Our target was the peptidase A2 domain-containing protein from Chryseobacterium.

Target sequence: MKHVVTFLVLLFYIAVSAQKAPTILPFSLENNSIYVHCKVNETDSIKFLFDTGADGSVININSKKKVPLQIGGKSQNRGSNGTNTVDYSNHNTIQFGDIQKKEIQFTLIPYESAHFDGVFGTDLMKGKTIEINYHKKEIRFMKKATSLLIWQDMRK

Starting nanobody, numbered sequentially like the target: QVQLVESGGGSVQAGGSLRLSCAASGKTSSIIVMGWFRQAPGKEREGVAALDTGDGDTYYADSVKGRFTVSLDNAKNTVYLQMNSLKPEDTALYYCAAYVLVPIGPGGYTIYRYWGQGTQVTVSA

Modelled complex:
Amino acid sequence: MKHVVTFLVLLFYIAVSAQKAPTILPFSLENNSIYVHCKVNETDSIKFLFDTGADGSVININSKKKVPLQIGGKSQNRGSNGTNTVDYSNHNTIQFGDIQKKEIQFTLIPYESAHFDGVFGTDLMKGKTIEINYHKKEIRFMKKATSLLIWQDMRK
Amino acid sequence: QVQLVESGGGSVQAGGSLRLSCAASGKTSSIIVMGWFRQAPGKEREGVAALDTGDGDTYYADSVKGRFTVSLDNAKNTVYLQMNSLKPEDTALYYCAAYVLVPIGPGGYTIYRYWGQGTQVTVSA
Repeated sequence: MKHVVTFLVLLFYIAVSAQKAPTILPFSLENNSIYVHCKVNETDSIKFLFDTGADGSVININSKKKVPLQIGGKSQNRGSNGTNTVDYSNHNTIQFGDIQKKEIQFTLIPYESAHFDGVFGTDLMKGKTIEINYHKKEIRFMKKATSLLIWQDMRK
Repeated sequence: QVQLVESGGGSVQAGGSLRLSCAASGKTSSIIVMGWFRQAPGKEREGVAALDTGDGDTYYADSVKGRFTVSLDNAKNTVYLQMNSLKPEDTALYYCAAYVLVPIGPGGYTIYRYWGQGTQVTVSA
């Protein structure tokens, strides 16, 4: 009597057509903080503090670099000392690596003695899975929609 | 190449619990999603739960939400399915699946799916 144990390996081709390669964004590490370079409204590259704890992105209005922004109104900014009313700018475009995001709101904050031009918040990471490689000093942005598409396919 | 080995199936009374394990080996760094399917007698195979290996996001079928939990041990390359408050309708052959993202030229990717052998879960009334 013959007992046959067969590993059946089924390879299913799920075409995720037109899906781009992950975006690689180099960073610098300064005093345990991550900094990246982005272009805002097609200006020269400016330096952003990369902050996964910040809900929204910021332009430092005390920066020496000129960023062409439109003042859009007032917003509440939740900080360590409660809520303050601050200016903001709407309808901005930011580019980092090969990613371009439009219709970005920047909160405008006059940071004292900061060596950065803005703060890169989680609003810019929306729809992406982020991998930080400290050895290579690179941030990898992967489309988060890939896992949702896989889940939807699993449910068919 | 990815190989998957399930374990932890068995028989339990309604209201009981089981934990399934799926150990991945081979080129595991390319896995972007791990998940579980089940197939009850006379039914089509259905997705039960999935986990994004990059950020830990989880997805569940409505029929198992609040009862089942998928989790990952990165050090062991092992995904788990904790099944609580089991019902007779949970009786099925449970399969682990791993999804691998593979580049296919400029700007494109394809996704391969690998299957485990399946592990039987039987829930008595």

Every structure and binding effect here was computed rather than measured.

We began with two swaps in the binder's CDR3, Y99W and T110I. Y99 had rested against target I150 and M154, while T110 had no lasting partner. Predicted target engagement improved greatly, and this variant became the working design. W99 kept the same neighbours, and I110 reached target I130. The pose shifted, bringing binder I104 onto target T52, M125 and I130 and breaking the salt bridge from binder D55 to target K144. Extra hydrophobic burial probably helped, though neither swap was tested alone.

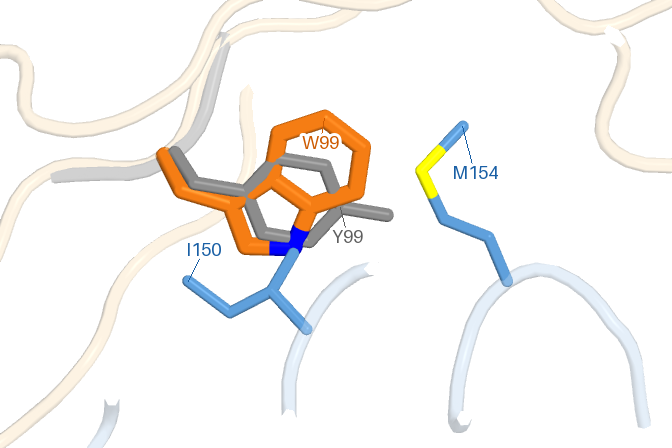
Y99W beside target I150 and M154, with the old binder laid onto the new pose, the old side chain gray, the new one orange and target residues blue. Only one of the repeated predictions is pictured each time, with dashes for its possible hydrogen bonds; some don't hold up in repeat predictions, and the text doesn't count them.

Next came I104L and Y109W. I104 had touched target T52, M125 and I130, while Y109 lay against target T129 and made backbone hydrogen bonds with K128 and I130. Note that predicted affinity weakened sharply. Neither new residue held a steady contact, and binder R113 lost its salt bridge to target D153. Perhaps the bulky tryptophan disturbed the loop's pairing with the target strand.

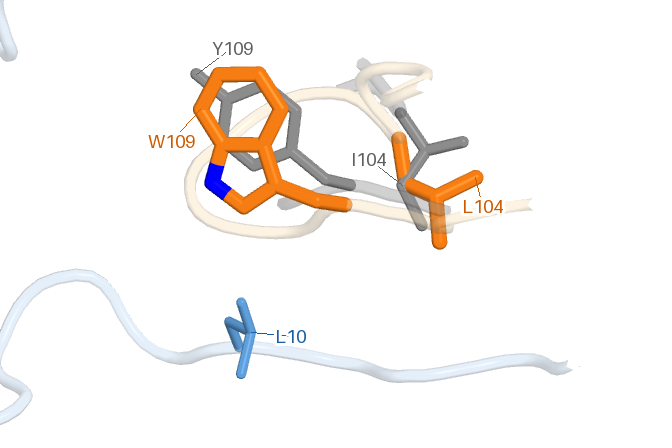
Y109W and I104L with target L10, the old binder laid onto the new pose.

The third variant carried G105S and P106S. Both old residues had grazed target T122, and P106 also K126. Upon these swaps, the complex was predicted to form more readily, and both were kept. S105 hydrogen-bonded to target D55 and T122, and S106 to the T122 backbone. Binder I104 traded target T52 and I130 for T122, and binder G107 lost its backbone bond to target G127. Small hydroxyl side chains seemed to suit this polar patch.

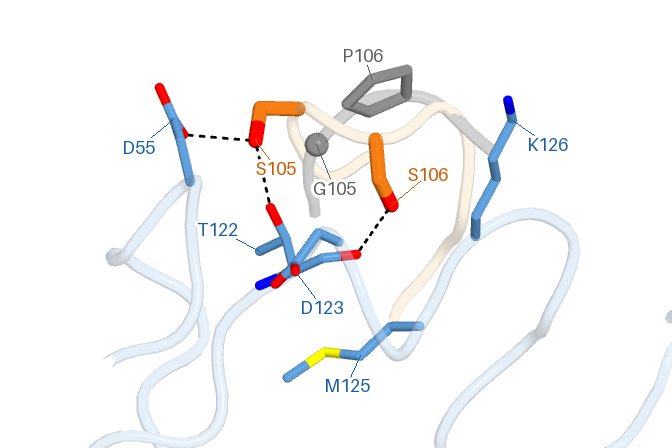
P106S and G105S among target D55, T122, D123, M125 and K126.

Then came Y59F, in CDR2, with Y109L. Y59 had lain against target S147, L148 and W151, hydrogen-bonding to S147 and the L148 backbone; Y109 had paired with the strand around target T129. With these swaps in the binder, the complex was expected to be less stable. F59 kept the packing without the hydrogen bonds, L109 kept the old contacts, and binder I111 moved from target I150 to A145. Either the missing hydroxyl at 59 or the missing ring at 109 could have mattered.

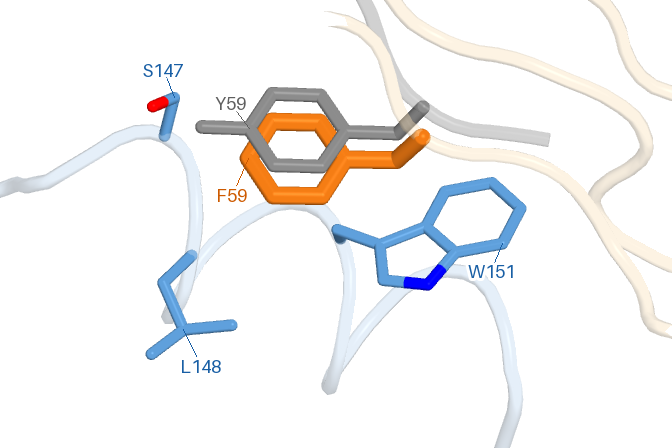
Y59F beside target S147, L148 and W151.

The fifth variant combined S30N, in CDR1, with I104L. S30 had no regular partner, and I104 sat against target T122 and M125. Following these swaps, predicted binding was enhanced, and both entered the working design. N30 made no lasting contact, and L104 kept the same neighbours. Binder I110 moved from target T52 to I132, and binder S106 switched from the backbone of target T122 to that of D55. Leucine may have let the loop settle better, and its acceptance here pointed to Y109W as the earlier problem.

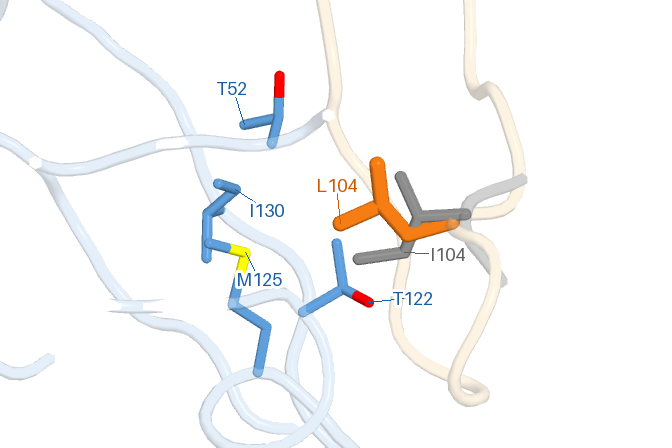
I104L among target T52, T122, M125 and I130.

In CDR2, the next swaps were A50F and D52T. A50 had nestled against target W151 and M154, and D52 had hydrogen-bonded to target S147. Predicted engagement fell far below that of the working design. No reliable pose emerged, so the new contacts were unknown. Phenylalanine may have overfilled the space beside the target helix, though losing the aspartate could also have hurt.

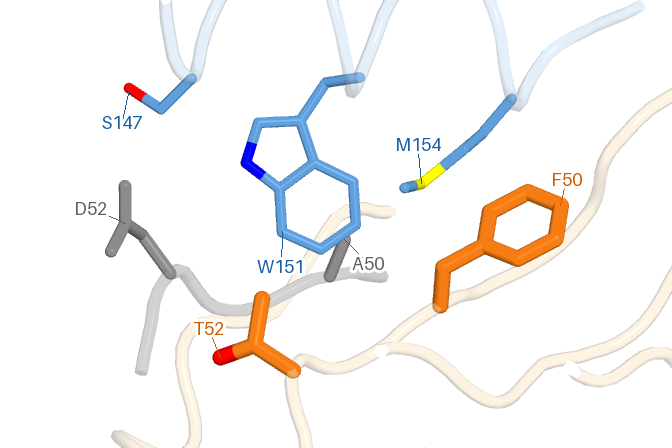
A50F and D52T with target S147, W151 and M154.

Back in CDR3 came S106D and I111W. S106 had hydrogen-bonded to target T122 and the D55 backbone, and touched D123. I111 had contacted target T129, E131 and I150, with a backbone bond to I130. This pair weakened predicted affinity. D106 still made hydrogen bonds but brought its negative charge close to target D123. W111 kept the backbone bond, left target E131 and reached M142, A145 and D153. Repulsion or crowding may have outweighed the wider contact.

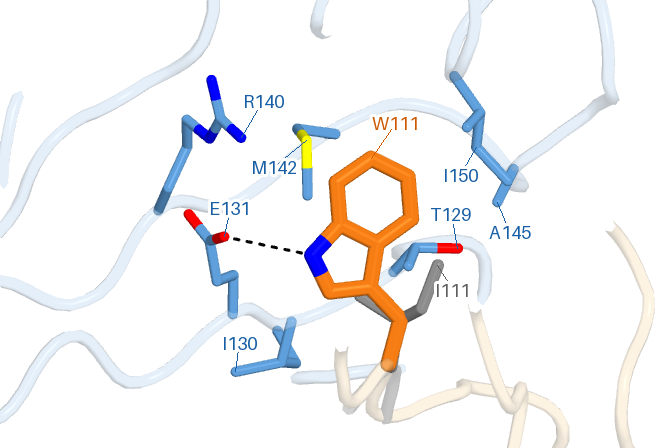
I111W among target T129, I130, E131, R140, M142, A145 and I150.

The eighth variant paired S105T with I110S. S105 had hydrogen-bonded to target D55 and T122, and I110 had leaned on target I130 and I132. Upon these swaps, the modelled complex formed far less readily. Its pose was too uncertain to read, but a small polar serine would plausibly be a poor partner for the target's isoleucines.

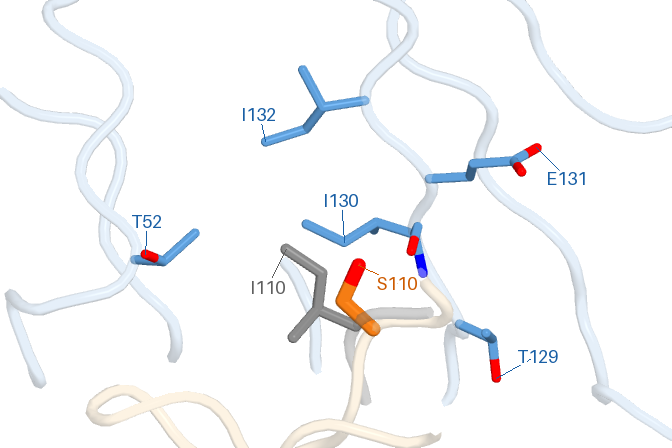
I110S near target T52, I130 and I132, with the variant laid onto the earlier design's pose.

Next were L104F and R113K. L104 had touched target T122 and M125, while R113 formed salt bridges with target E131 and D153, close to the positive R140. Once the binder acquired these swaps, the complex was expected to be much less stable. F104 kept its partners, but K113 bridged only to E131. Binder S105 lost its bond to target T122, and framework residues E46 and G47 lost their links to target R155. Lysine probably could not span the acids as arginine's broad tip had, and the larger ring may have added strain.

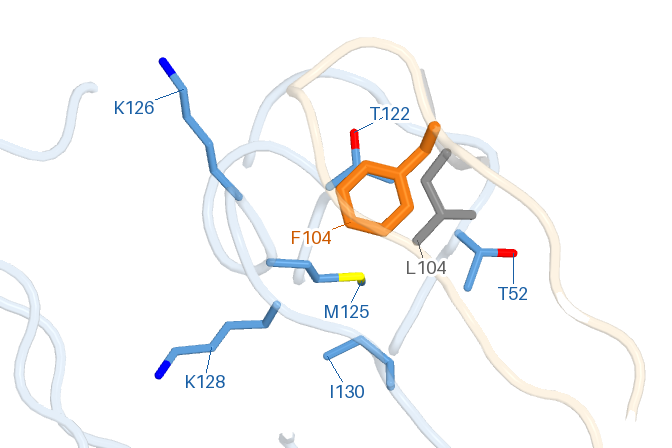
L104F among target T52, T122, M125, K126, K128 and I130.

The tenth variant carried L101M and I111Q. L101 had only brushed target T129 and A145, whereas I111 lay against target T129, E131 and I150. Following these swaps, predicted binding was reduced. M101 settled onto A145, and Q111 kept its backbone bond but exchanged its packing for a hydrogen bond to E131. The framework again let go of target R155. A polar bond seemed poor compensation for isoleucine's fit.

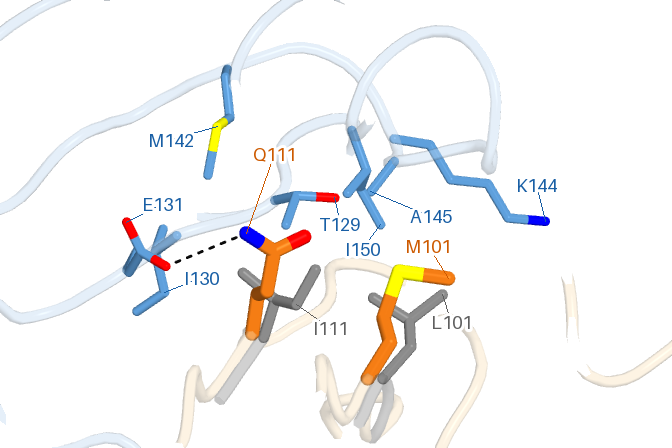
I111Q and L101M with target T129, I130, E131, A145 and I150.

Then came L104V and S105N, where leucine had covered target T122 and M125 and serine had bonded to target D55 and T122. The computed effect was reduced target engagement. V104 no longer reached M125, and N105 held D55 but not T122. Binder I110 also slipped from target I132 to T52. Valine may have been too short, or asparagine too long, for this site.

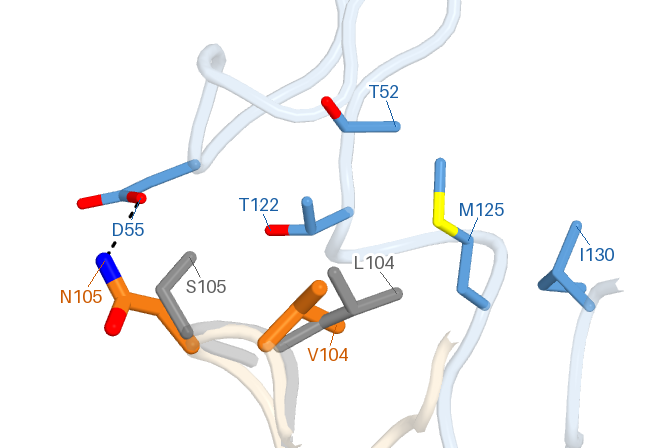
L104V and S105N among target T52, D55, T122, M125 and I130.

The twelfth variant joined A50E to Y109L. A50 had faced target W151 and M154, and Y109 had run along target K128, T129 and I130. Here predicted affinity weakened greatly, and the binder could not be placed with confidence. Y109L had appeared before with a milder loss, so suspicion fell on glutamate, a larger, charged group aimed at a hydrophobic surface.

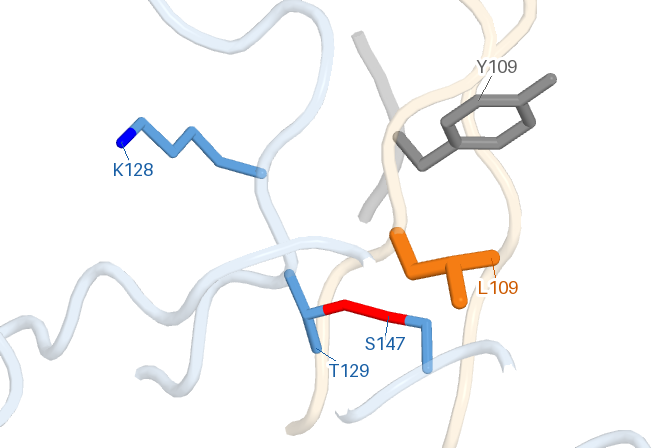
Y109L with target K128, T129 and S147.

Next came S105G and G108R. S105 had bonded to target D55 and T122, while G108 skimmed the target from M125 to K128. Upon these swaps, the complex was predicted to form much less readily. The pose shifted, neither new residue held a contact, and binder L104 came off target T122 and M125. Losing the serine hydroxyl may have freed the loop, and arginine may have been unwelcome near the target's lysines.

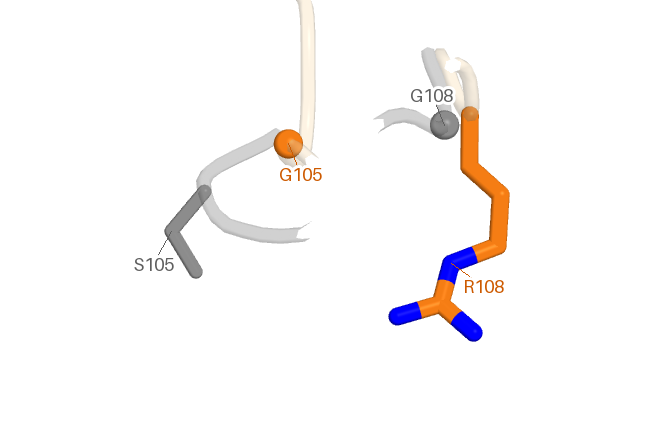
S105G and G108R, with the old binder laid onto the new pose.

The fourteenth variant carried S106T and Y109D. S106 had engaged target D55, T122 and D123, and Y109 had rested on target T129. With this pair in place, the complex was expected to be less stable. T106 hydrogen-bonded to T122, but binder S105 lost its own bond there. D109 kept the strand pairing and the T129 contact. Threonine may have displaced its neighbour, while the contacts showed no obvious cost at 109.

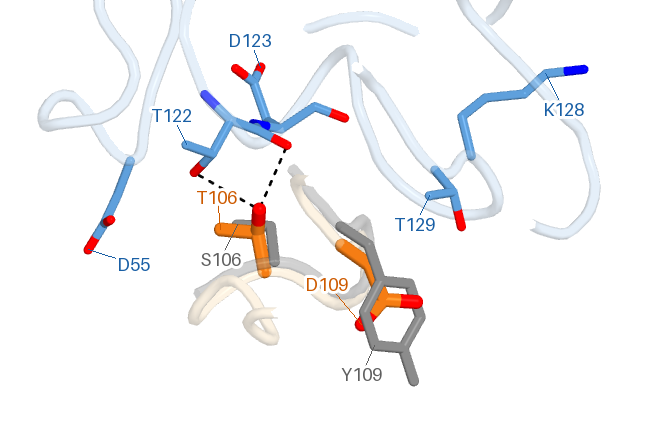
S106T and Y109D with target D55, T122, D123, K128 and T129.

Then came G107A and G108D. Both glycines had lightly touched target K126 and G127, and G108 also M125 and K128. Following these swaps, predicted binding was greatly reduced. There was no trustworthy pose to inspect. Glycine permits tight turns and close approach, and a need for that at 108 would fit the arginine result too.

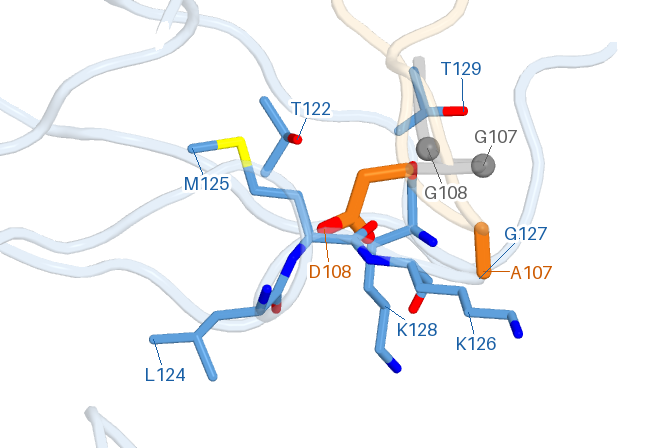
G108D and G107A near target M125, K126, G127 and K128, with the variant laid onto the earlier design's pose.

In CDR1, the next swaps were V33F and G35F. V33 had contacted target S147 and I150, and G35 had just reached target M154. Modelled engagement dropped steeply relative to the working design. F33 kept those partners and F35 met target W151, but binder I32 lost target I150, and E46 and G47 in the framework lost target R155. The added rings probably wedged the binder away from its seat on the helix.

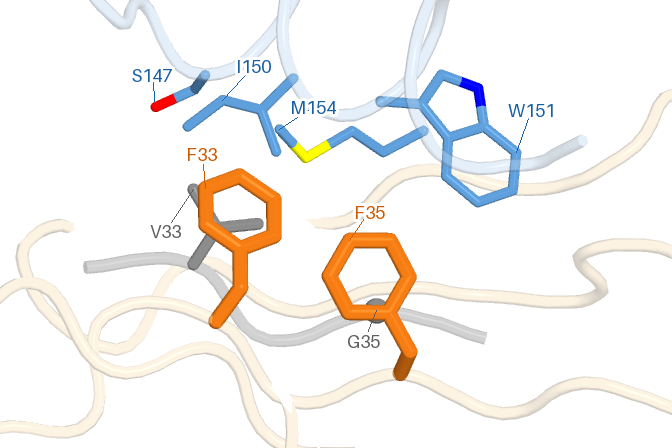
V33F and G35F with target S147, I150, W151 and M154.

Another variant combined Y59F with S106G. Y59 had hydrogen-bonded to target S147 and L148, and S106 to target D55 and T122. Note that predicted affinity stayed about the same, so the working design stood. F59 kept its ring contacts, G106 bonded to T122 through its backbone, and binder G107 regained its bond to target G127. Unless the swaps offset each other, neither hydroxyl was essential, which made Y109L the likelier cause of the fourth variant's loss.

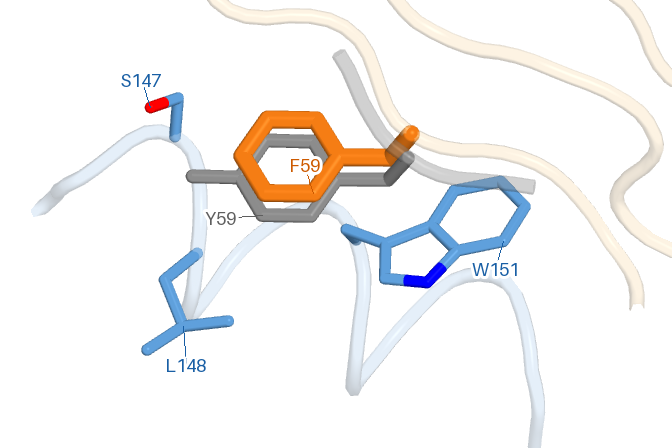
Y59F against target S147, L148 and W151.

The eighteenth variant paired S105T with S106G. Both serines had hydrogen-bonded to target D55 and T122. Upon these swaps, the complex was predicted to form about as readily, and neither was adopted. T105 kept those bonds, G106 merely grazed target K126, and binder G107 again bonded to target G127. A hydroxyl at 105 seemed sufficient, which suggested that I110S had driven the eighth variant's loss.

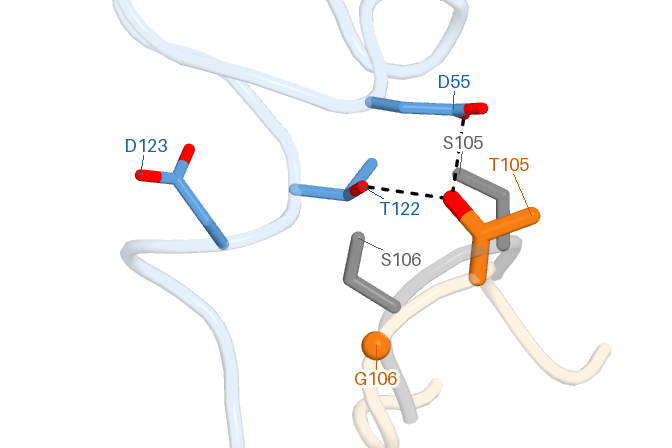
S105T and S106G with target D55, T122 and D123.

The best design overall was therefore the fifth variant, carrying S30N, Y99W, I104L, G105S, P106S and T110I. It was predicted to bind far better than the starting nanobody, with a confidently modelled interface.

Final sequence: QVQLVESGGGSVQAGGSLRLSCAASGKTSNIIVMGWFRQAPGKEREGVAALDTGDGDTYYADSVKGRFTVSLDNAKNTVYLQMNSLKPEDTALYYCAAWVLVPLSSGGYIIYRYWGQGTQVTVSA

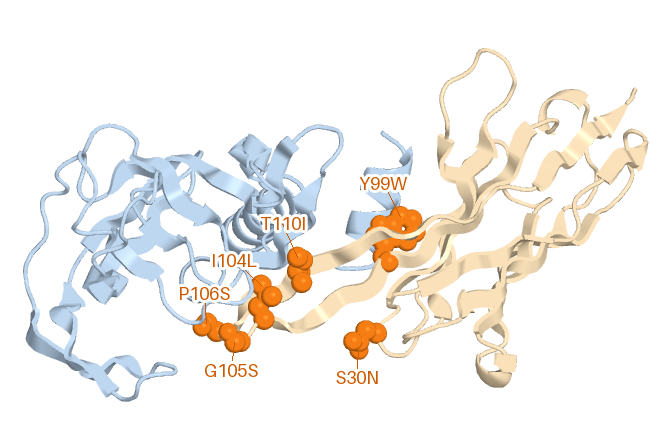
The whole final complex, with the target pale blue, the binder pale orange and the side chains that differ from the start as orange spheres.

So what did this target want? Along its helical surface from S147 to R155, the predictions favored hydrophobic cover from binder I32, V33, F37 and W99, an aromatic ring at 59, and small residues at 35 and 50. Binder D52, E46 and G47 supplied polar anchors. Along the target strand from K128 to I132, they favored backbone pairing through binder Y109 and I111, a hydrophobic side chain at 110, and arginine at 113 to bridge target E131 and D153. Around target D55, T122 and M125, they favored leucine at binder position 104, a small hydroxyl at 105, serine or glycine at 106, and glycines at 107 and 108.

Because the swaps came in pairs, these preferences remained inferences. With that caution, the predictions argued against bulk at binder positions 33, 35 and 50, charge at 50, 106 and 108, and polar replacements at 110 and 111. They also disfavored tryptophan at 111, lysine at 113, and every replacement tried for Y109.